# Side-chain swaps in a minibinder against a TerB family protein

An arginine flanked by hydrophobic helical surface is the most distinctive residue of the site on this target, a TerB family tellurite resistance protein from Rhodocyclales (the sequence may cover only one domain). The binder is a 67-residue helical miniprotein. All structures and binding outcomes described here come from prediction, and none is measured.

Target: MRSYPDDSTEAVARVVSLAMLVDGGLDPAETALVARSGMIEQLGLSPDGFDRVVQDFCHDLLQCSAHWSAGRLSLSPEVVEQLLGEIHQPAQRVRLLRTMLEIVAADGRVTQAEAALLSHAMRRWGDDLEH

Starting binder: SLAARVRRLRRRVREAGGIDRELLAEYFRAFDDILDAAEEAIEEGDEEDYRRPSALLIELGEILANN

Predicted structure:
């Protein structure tokens, strides 16, 4: 899993990509929601920049941290912590939490994997928001 | 208050033994309102007290993780 500079547009885009992947992969409904909402632009991302980060993220998952069993991708807590740990700015964390909520709640349901990701982000960034 | 809403959510989820569709909708509304409070605190900067929204975020995360 490559490292991005802290608070970089790439680091932000990868957290969005993580939420989309956990929610059900890169299906058209989630992609359309993200593109239509202006979320990408509010986070400082271009459509081409976002697409490149998504492709690089998928490539890194296949090589470093992915555990393919029964056709399912398994993300280690260490990978999730790395991605969340690259975001330090409080305003960016709030924007990302809102983006993650919109992705996860798009169909009015929450899977256990989505619940785990959201709760991890809220704990990790909630503790740091006190500082 | 946001804190009262979160306490009510925790109690209702515990009593129901999970989060049904109605409770999930209330959860997401509380989540969104807490994010609004955090954003306002960041913009105003005079209190700079993220502590209340942060504590509420941690509580919401626990409700979701434990359901």
């Amino acid at each position: 899993m490559r490292s991005y500079p802290d608070d970089s547009t790439e680091a932000v885009a990868r957290v969005v990509s993580l939420a989309m992947l956990v929610d059900g992969g890169l299906d058209p409904a989630e992609t359309a929601l993200v593109a239509r909402s202006g979320m990408i632009e509010q986070l400082g991302l271009s459509p081409d920049g976002f697409d490149r980060v998504v492709q690089d993220f998928c490539h890194d998952l296949l090589q470093c941290s992915a555990h393919w069993s029964a056709g399912r991708l398994s993300l280690s807590p260490e990978v999730v912590e790395q991605l969340l740990g690259e975001i330090h700015q409080p305003a960016q964390r709030v924007r990302l939490l809102r983006t993650m909520l919109e992705i996860v709640a798009a169909d009015g349901r929450v899977t256990q994997a989505e619940a785990a990701l959201l709760s991890h982000a809220m704990r990790r960034w909630g503790d740091d928001l006190e500082h | 208050s946001l804190a009262a809403r979160v306490r009510r959510l925790r109690r209702r989820v515990r009593e129901a033994g999970g989060i049904d569709r109605e409770l999930l909708a209330e959860y997401f509304r509380a989540f969104d309102d807490i994010l609004d409070a955090a954003e306002e605190a960041i913009e105003e900067g005079d209190e700079e007290d993220y502590r209340r929204p942060s504590a509420l975020l941690i509580e919401l995360g626990e409700i979701l993780a434990n359901n």

The arginine, target R98, forms salt bridges with D32, D36 and E39 on binder helix 2. The same helix lays L24, F28, F31, L35 and I42 along a strip running from target V110 to P90, while helix 3 meets target A115, L118, M122 and L129. Each trial is compared with the working design, the best sequence up to that point.

## Trial 1: L35A/L57R

L35A/L57R is predicted to bind far more weakly and is discarded. Binder L35 packs against target V94, L97 and R98, whereas alanine only grazes V94 and R98. Arginine at 57 trades the leucine's contact with target M122 for one with L97. Lost packing and a charge in nonpolar surroundings are both plausible costs, and the trial does not separate them.

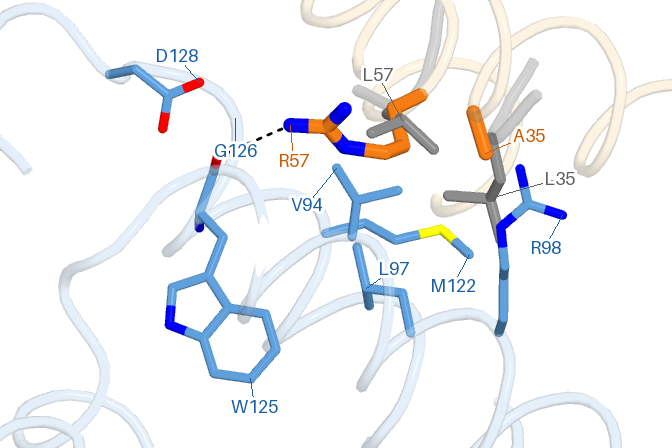
L35A/L57R near target V94, L97, R98 and M122, with old side chains in gray, new ones in orange and target residues in blue. In every panel, a dashed line is a polar contact in that particular model; only those that persist from model to model count as bonds in the text.

## Trial 2: S54W/A65K

S54W/A65K is a better predicted binder and becomes the working design. Binder S54 touches only target L129. Tryptophan extends across R93, V94, L97, W125 and L129 and hydrogen-bonds to the M122 backbone, apparently filling a hollow that serine leaves empty. Binder K65 adds packing against target S119 and a backbone hydrogen bond to Q112, so either swap may contribute.

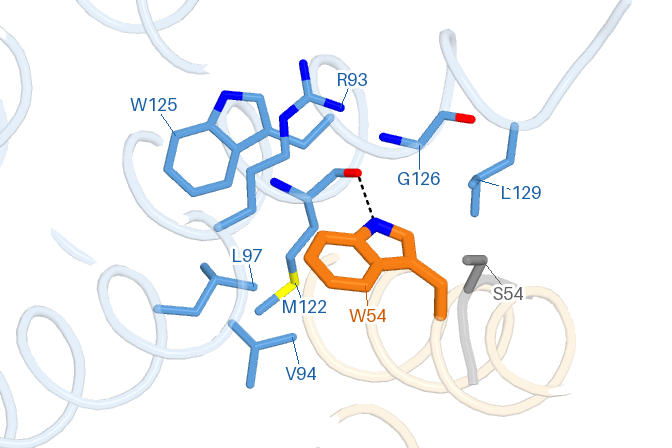
S54W among target R93, V94, L97, M122, W125, G126 and L129.

## Trial 3: R5E/Y50L

With R5E/Y50L, predicted affinity increases, and both swaps are carried forward. Binder position 5, on helix 1, has no lasting target contact in either form. Leucine at 50 keeps the tyrosine's contact with target L129 but loses P90 in this model. Binder W54 gains target G126, and F31 gains L97. The smaller side chain may let its neighbors settle, although an indirect effect of R5E is also possible.

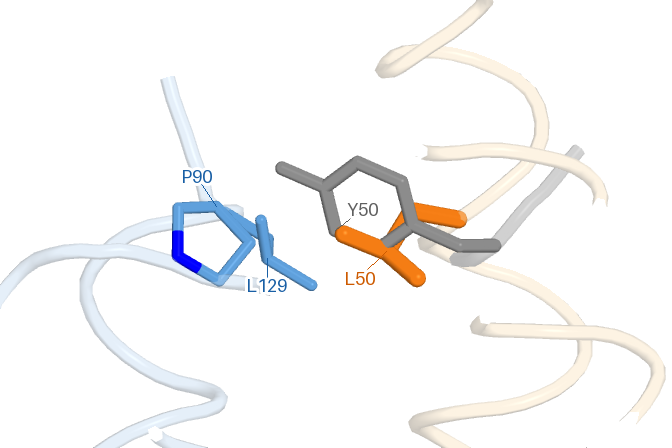
Y50L beside target P90 and L129.

## Trial 4: Y27W/I42R/I58L

Y27W/I42R/I58L is computed to be strongly unfavorable and is rejected. The complex cannot be modelled reliably, so the new contacts are unknown. In the working design, Y27 only brushes target M122, I42 rests on P90 and A91, and I58 on M122 and R123. A charge at the nonpolar P90/A91 patch is one possible cause, and extra bulk at 27 is another.

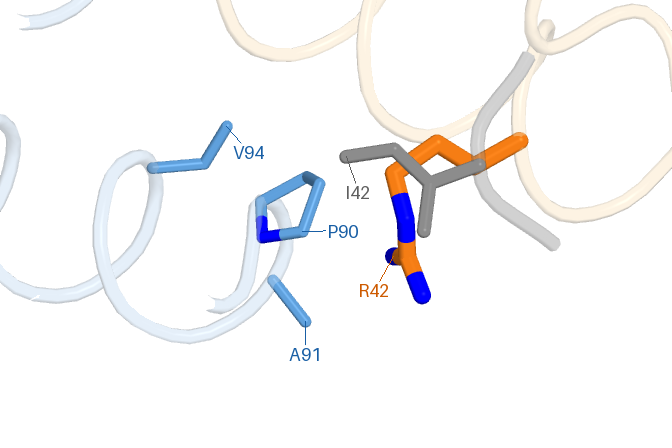
I42R with target P90, A91 and V94.

## Trial 5: L23A/Y27I/E43R

Predicted binding is improved by L23A/Y27I/E43R, which becomes the working design. None of the new helix 2 side chains holds a steady contact with the target, and the glancing contact of Y27 with target M122 disappears. Binder F31 also loses target L97. The contacts do not explain the gain.

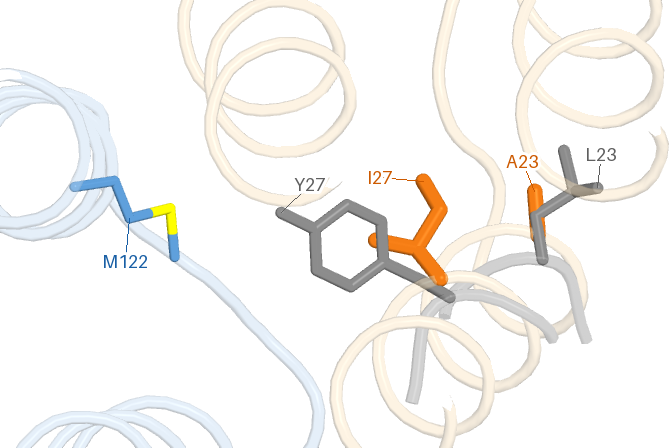
L23A and Y27I, shown with target M122.

## Trial 6: W54T/K65A

W54T/K65A is a poorer predicted binder and is not kept. Threonine retains target G126 and L129 but gives up R93, V94, L97, W125 and the hydrogen bond to the M122 backbone, consistent with reopening the hollow. Alanine at 65 keeps only target A115, losing Q112, A116 and S119.

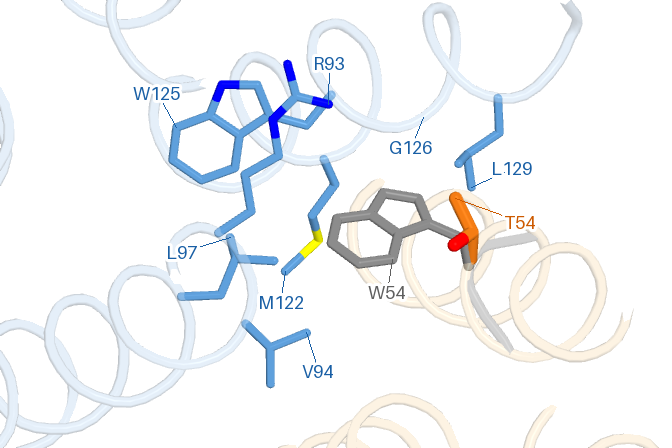
W54T with target R93, V94, L97, M122, W125, G126 and L129.

## Trial 7: L24Q/K65E

L24Q/K65E leaves predicted binding essentially unchanged, and the working design stands. Q24 preserves the leucine's packing on target R109 and V110 and adds hydrogen bonds to the G108 and V110 backbone. E65 gains a hydrogen bond to target S119 and a salt bridge to R123, but binder E62 loses its own bridge to R123. The new polar contacts may largely replace existing ones, with the target or with water.

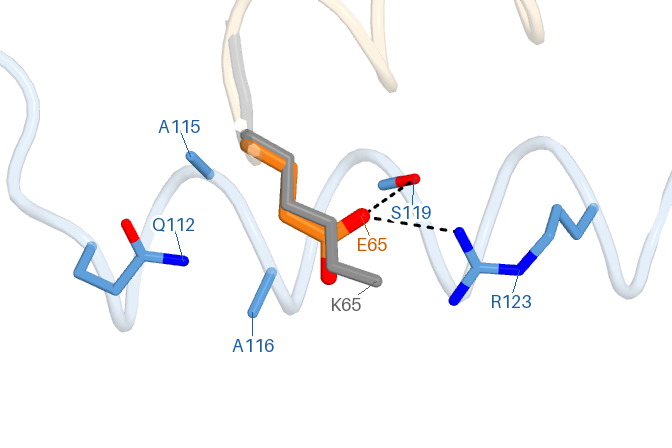
K65E near target Q112, A115, A116, S119 and R123.

## Trial 8: F31Y/R51E

Predicted affinity decreases with F31Y/R51E, and the pair is dropped. Y31 contacts target L101 and M122 as the phenylalanine does, but brings a hydroxyl to a nonpolar surface, where shedding water may be costly. E51 largely withdraws from target L129, and binder L64 and K65 both lose target A115.

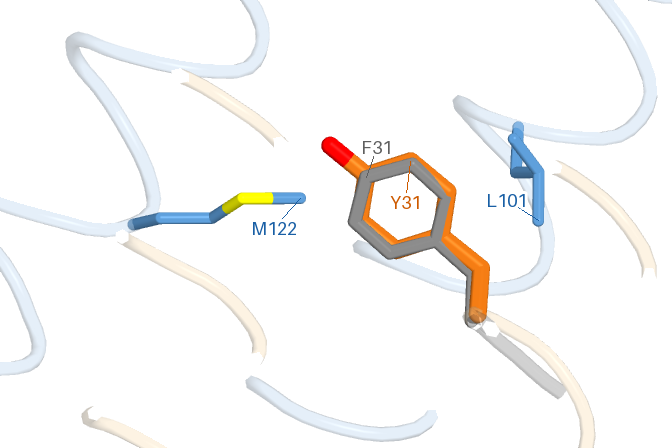
F31Y against target L101 and M122.

## Trial 9: A38I/L50V

A38I/L50V is computed to be roughly neutral and is not adopted. Isoleucine packs on target V94, which A38 scarcely reaches, while binder W54 loses V94 and R93. V50 keeps target L129 but lacks the contact with P90 that L50 now shows. Packing appears to be redistributed rather than added.

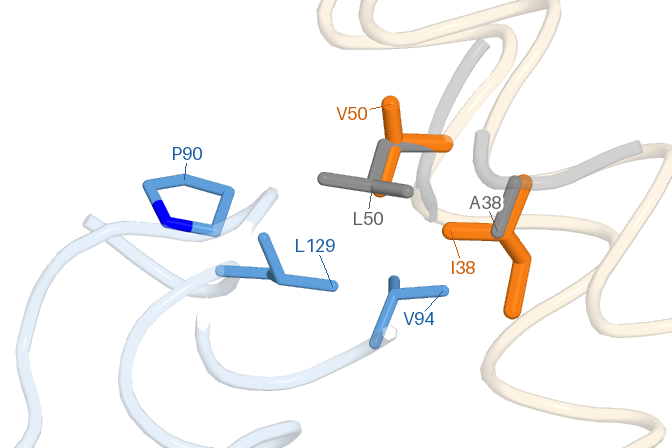
A38I and L50V with target P90, V94 and L129.

## Trial 10: G61A/E62K

G61A/E62K is predicted to bind about as tightly as the working design, which is retained. The added methyl at 61 packs on target S119. Charge reversal at 62 removes the hydrogen bond to S119 and the salt bridge to R123, and binder K65 also loses packing. These polar contacts seem dispensable, unless A61 compensates.

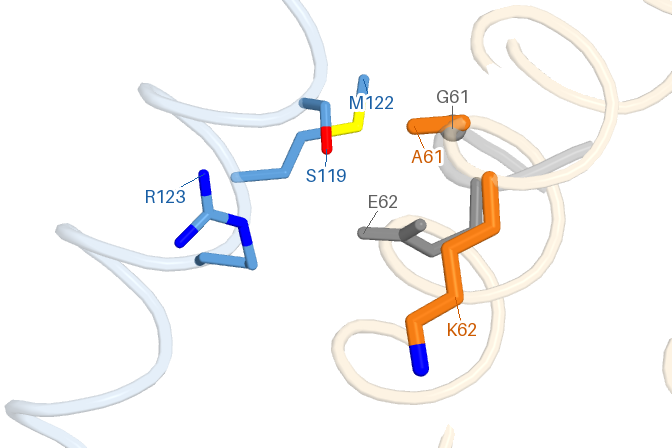
G61A and E62K near target S119, M122 and R123.

## Trial 11: F28L/D36Q

Predicted affinity holds about level with F28L/D36Q, and neither swap is kept. Binder F28 spans target L101, A105 and V110, whereas leucine reaches only A105. Q36 gives up the salt bridge to target R98, perhaps tolerably because binder D32 and E39 remain to pair with it.

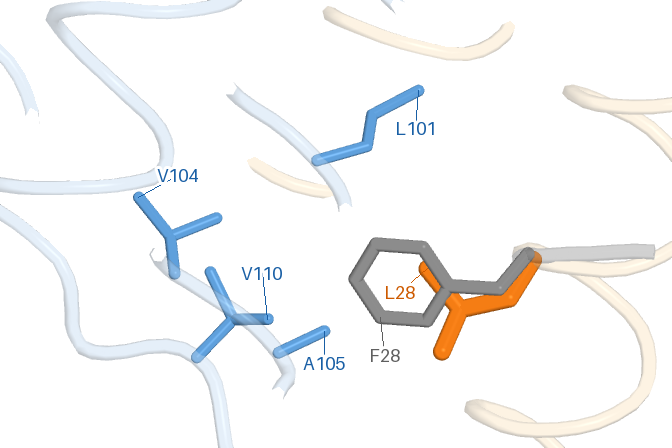
F28L with target L101, V104, A105 and V110.

## Trial 12: I42L/I58T

I42L/I58T is a comparable predicted binder and is set aside. L42 keeps target P90 and A91 and picks up V94, which binder L35 loses. T58 still packs on target R123 and exchanges packing on M122 for a hydrogen bond to its backbone. Gains and losses appear to balance.

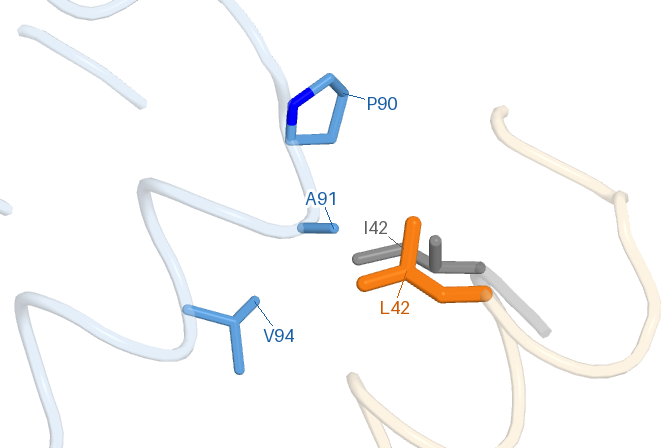
I42L beside target P90, A91 and V94.

## Trial 13: E48S/L64V

With E48S/L64V, predicted binding is effectively unchanged, so the working design stays. Neither residue at binder position 48 engages the target steadily. The shorter valine at 64 holds target V110 but loses A115, suggesting that the full reach of leucine is not needed.

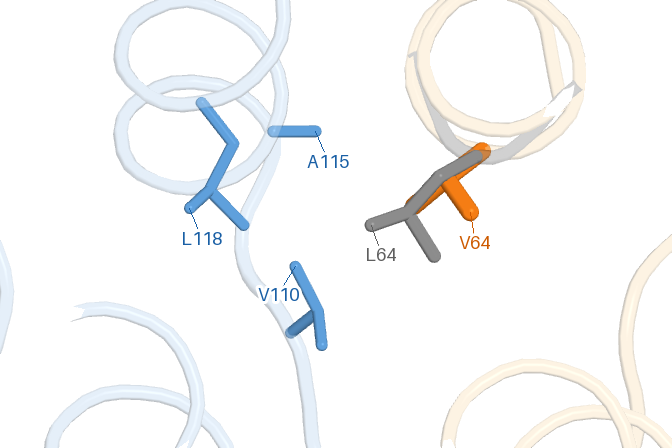
L64V near target V110, A115 and L118.

## Trial 14: L24V/E48A

L24V/E48A is computed to be about neutral and is not carried forward. Valine only skims target G108 and V110, giving up the leucine's packing on R109 and V110, and position 48 again has no stable contact. Packing on this target loop seems to contribute little.

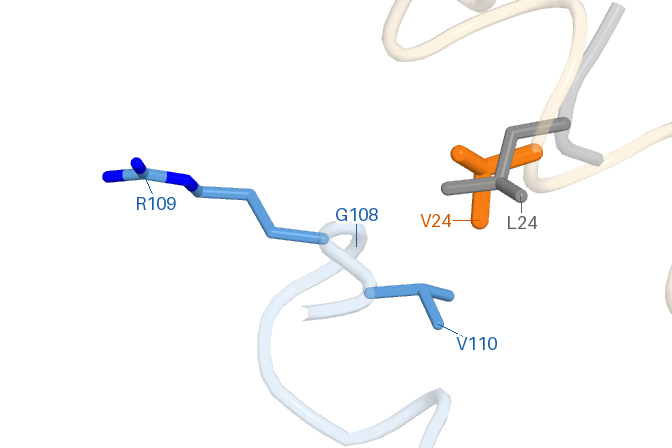
L24V beside target G108, R109 and V110.

## Trial 15: L24S/L35M/D36Y

Predicted affinity is similar for L24S/L35M/D36Y, and the working design remains. S24 loses the target loop, and Y36 cannot form the salt bridge to target R98. The flexible M35 preserves the leucine's contacts with V94, L97 and R98 and extends to L101, while binder A38 and I42 close on V94. This added packing may offset the losses.

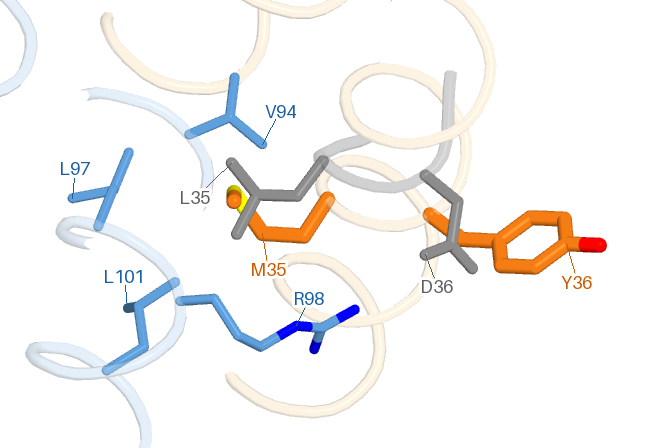
L35M and D36Y with target V94, L97, R98 and L101.

## Trial 16: E48D/K65A

E48D/K65A leaves predicted binding about the same and is not adopted. D48, like the glutamate, has no steady target contact, and A65 again retains only target A115. Because K65A is tolerated here, the loss in trial 6 is best attributed to W54T, which also points to the tryptophan as the main gain in trial 2.

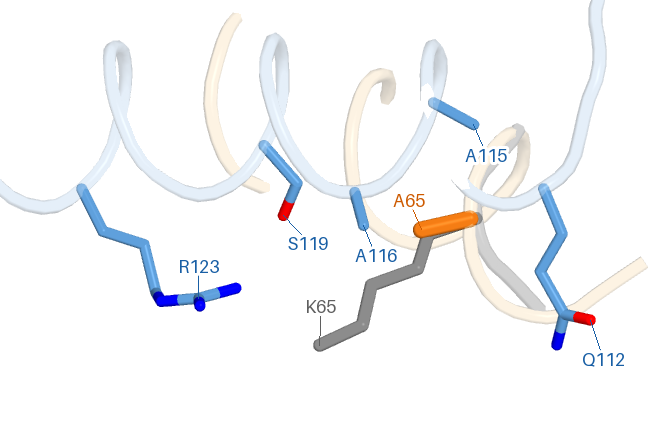
K65A near target Q112, A115, A116, S119 and R123.

## Trial 17: L35V/R51E

L35V/R51E is predicted to bind about as well as the working design and does not replace it. V35 packs only on target R98, but binder A38 and I42 take up V94, and L57 takes up L97, apparently covering for it. E51 keeps the arginine's contact with target L129. Tolerance of R51E here implicates F31Y in trial 8.

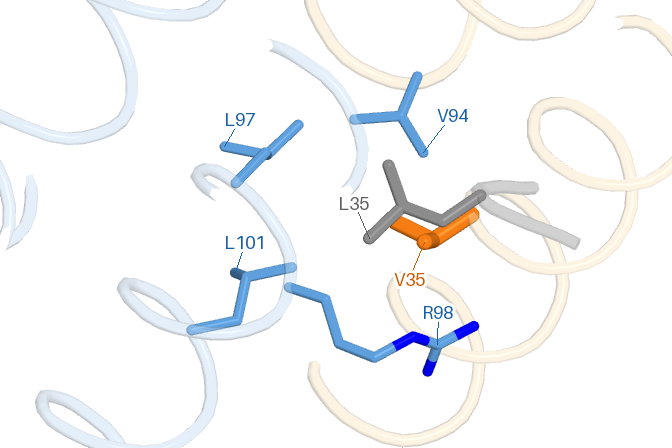
L35V with target V94, L97, R98 and L101.

## Trial 18: L35P/A38S

Predicted binding is sharply reduced by L35P/A38S, which is discarded. No dependable model of the complex results. Proline lacks the backbone NH needed within a helix and probably distorts helix 2 where L35 meets target V94, L97 and R98. Serine, more polar and less helix-favoring than alanine, may add to the cost near V94.

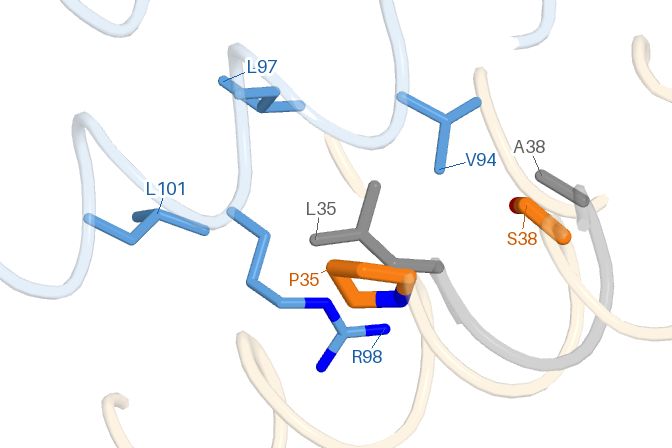
L35P and A38S with target V94, L97, R98 and L101.

## Final design

The best design overall is that of trial 5, carrying R5E/L23A/Y27I/E43R/Y50L/S54W/A65K. It is a far better predicted binder than the starting sequence, and its interface is modelled with confidence.

Final binder: SLAAEVRRLRRRVREAGGIDREALAEIFRAFDDILDAAEEAIREGDEEDLRRPWALLIELGEILKNN

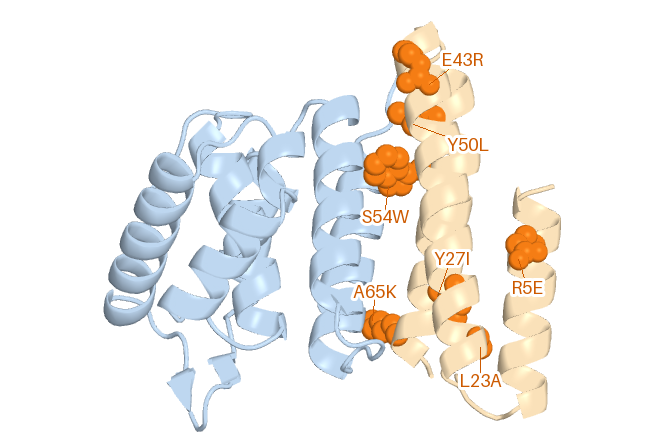
The whole final complex, with the target in pale blue, the binder in pale orange and side chains that differ from the start as orange spheres.

## What the target wants from a binder

The predictions favor a hydrophobic core on binder helices 2 and 3. The clearest preference is tryptophan at 54, reaching target V94, L97, W125 and L129 and hydrogen-bonding to the M122 backbone. They also favor phenylalanine at 31 against L101 and M122, a medium nonpolar residue at 35 (leucine, methionine or valine), and aliphatic residues at 42 and 50, by P90 and L129. Every retained design has leucine at 57 and acidic residues facing target R98, although D36 is replaceable and D32 and E39 are untested.

Binder positions 24, 28, 48, 51, 62, 64 and 65 tolerate change, and extra polar contacts at 24 and 65 bring no net predicted gain. The predictions disfavor a small residue at 54 and a hydroxyl at 31. Proline or alanine at 35 and arginine at 42 or 57 are also best avoided, with the caveat that each appears only alongside other swaps.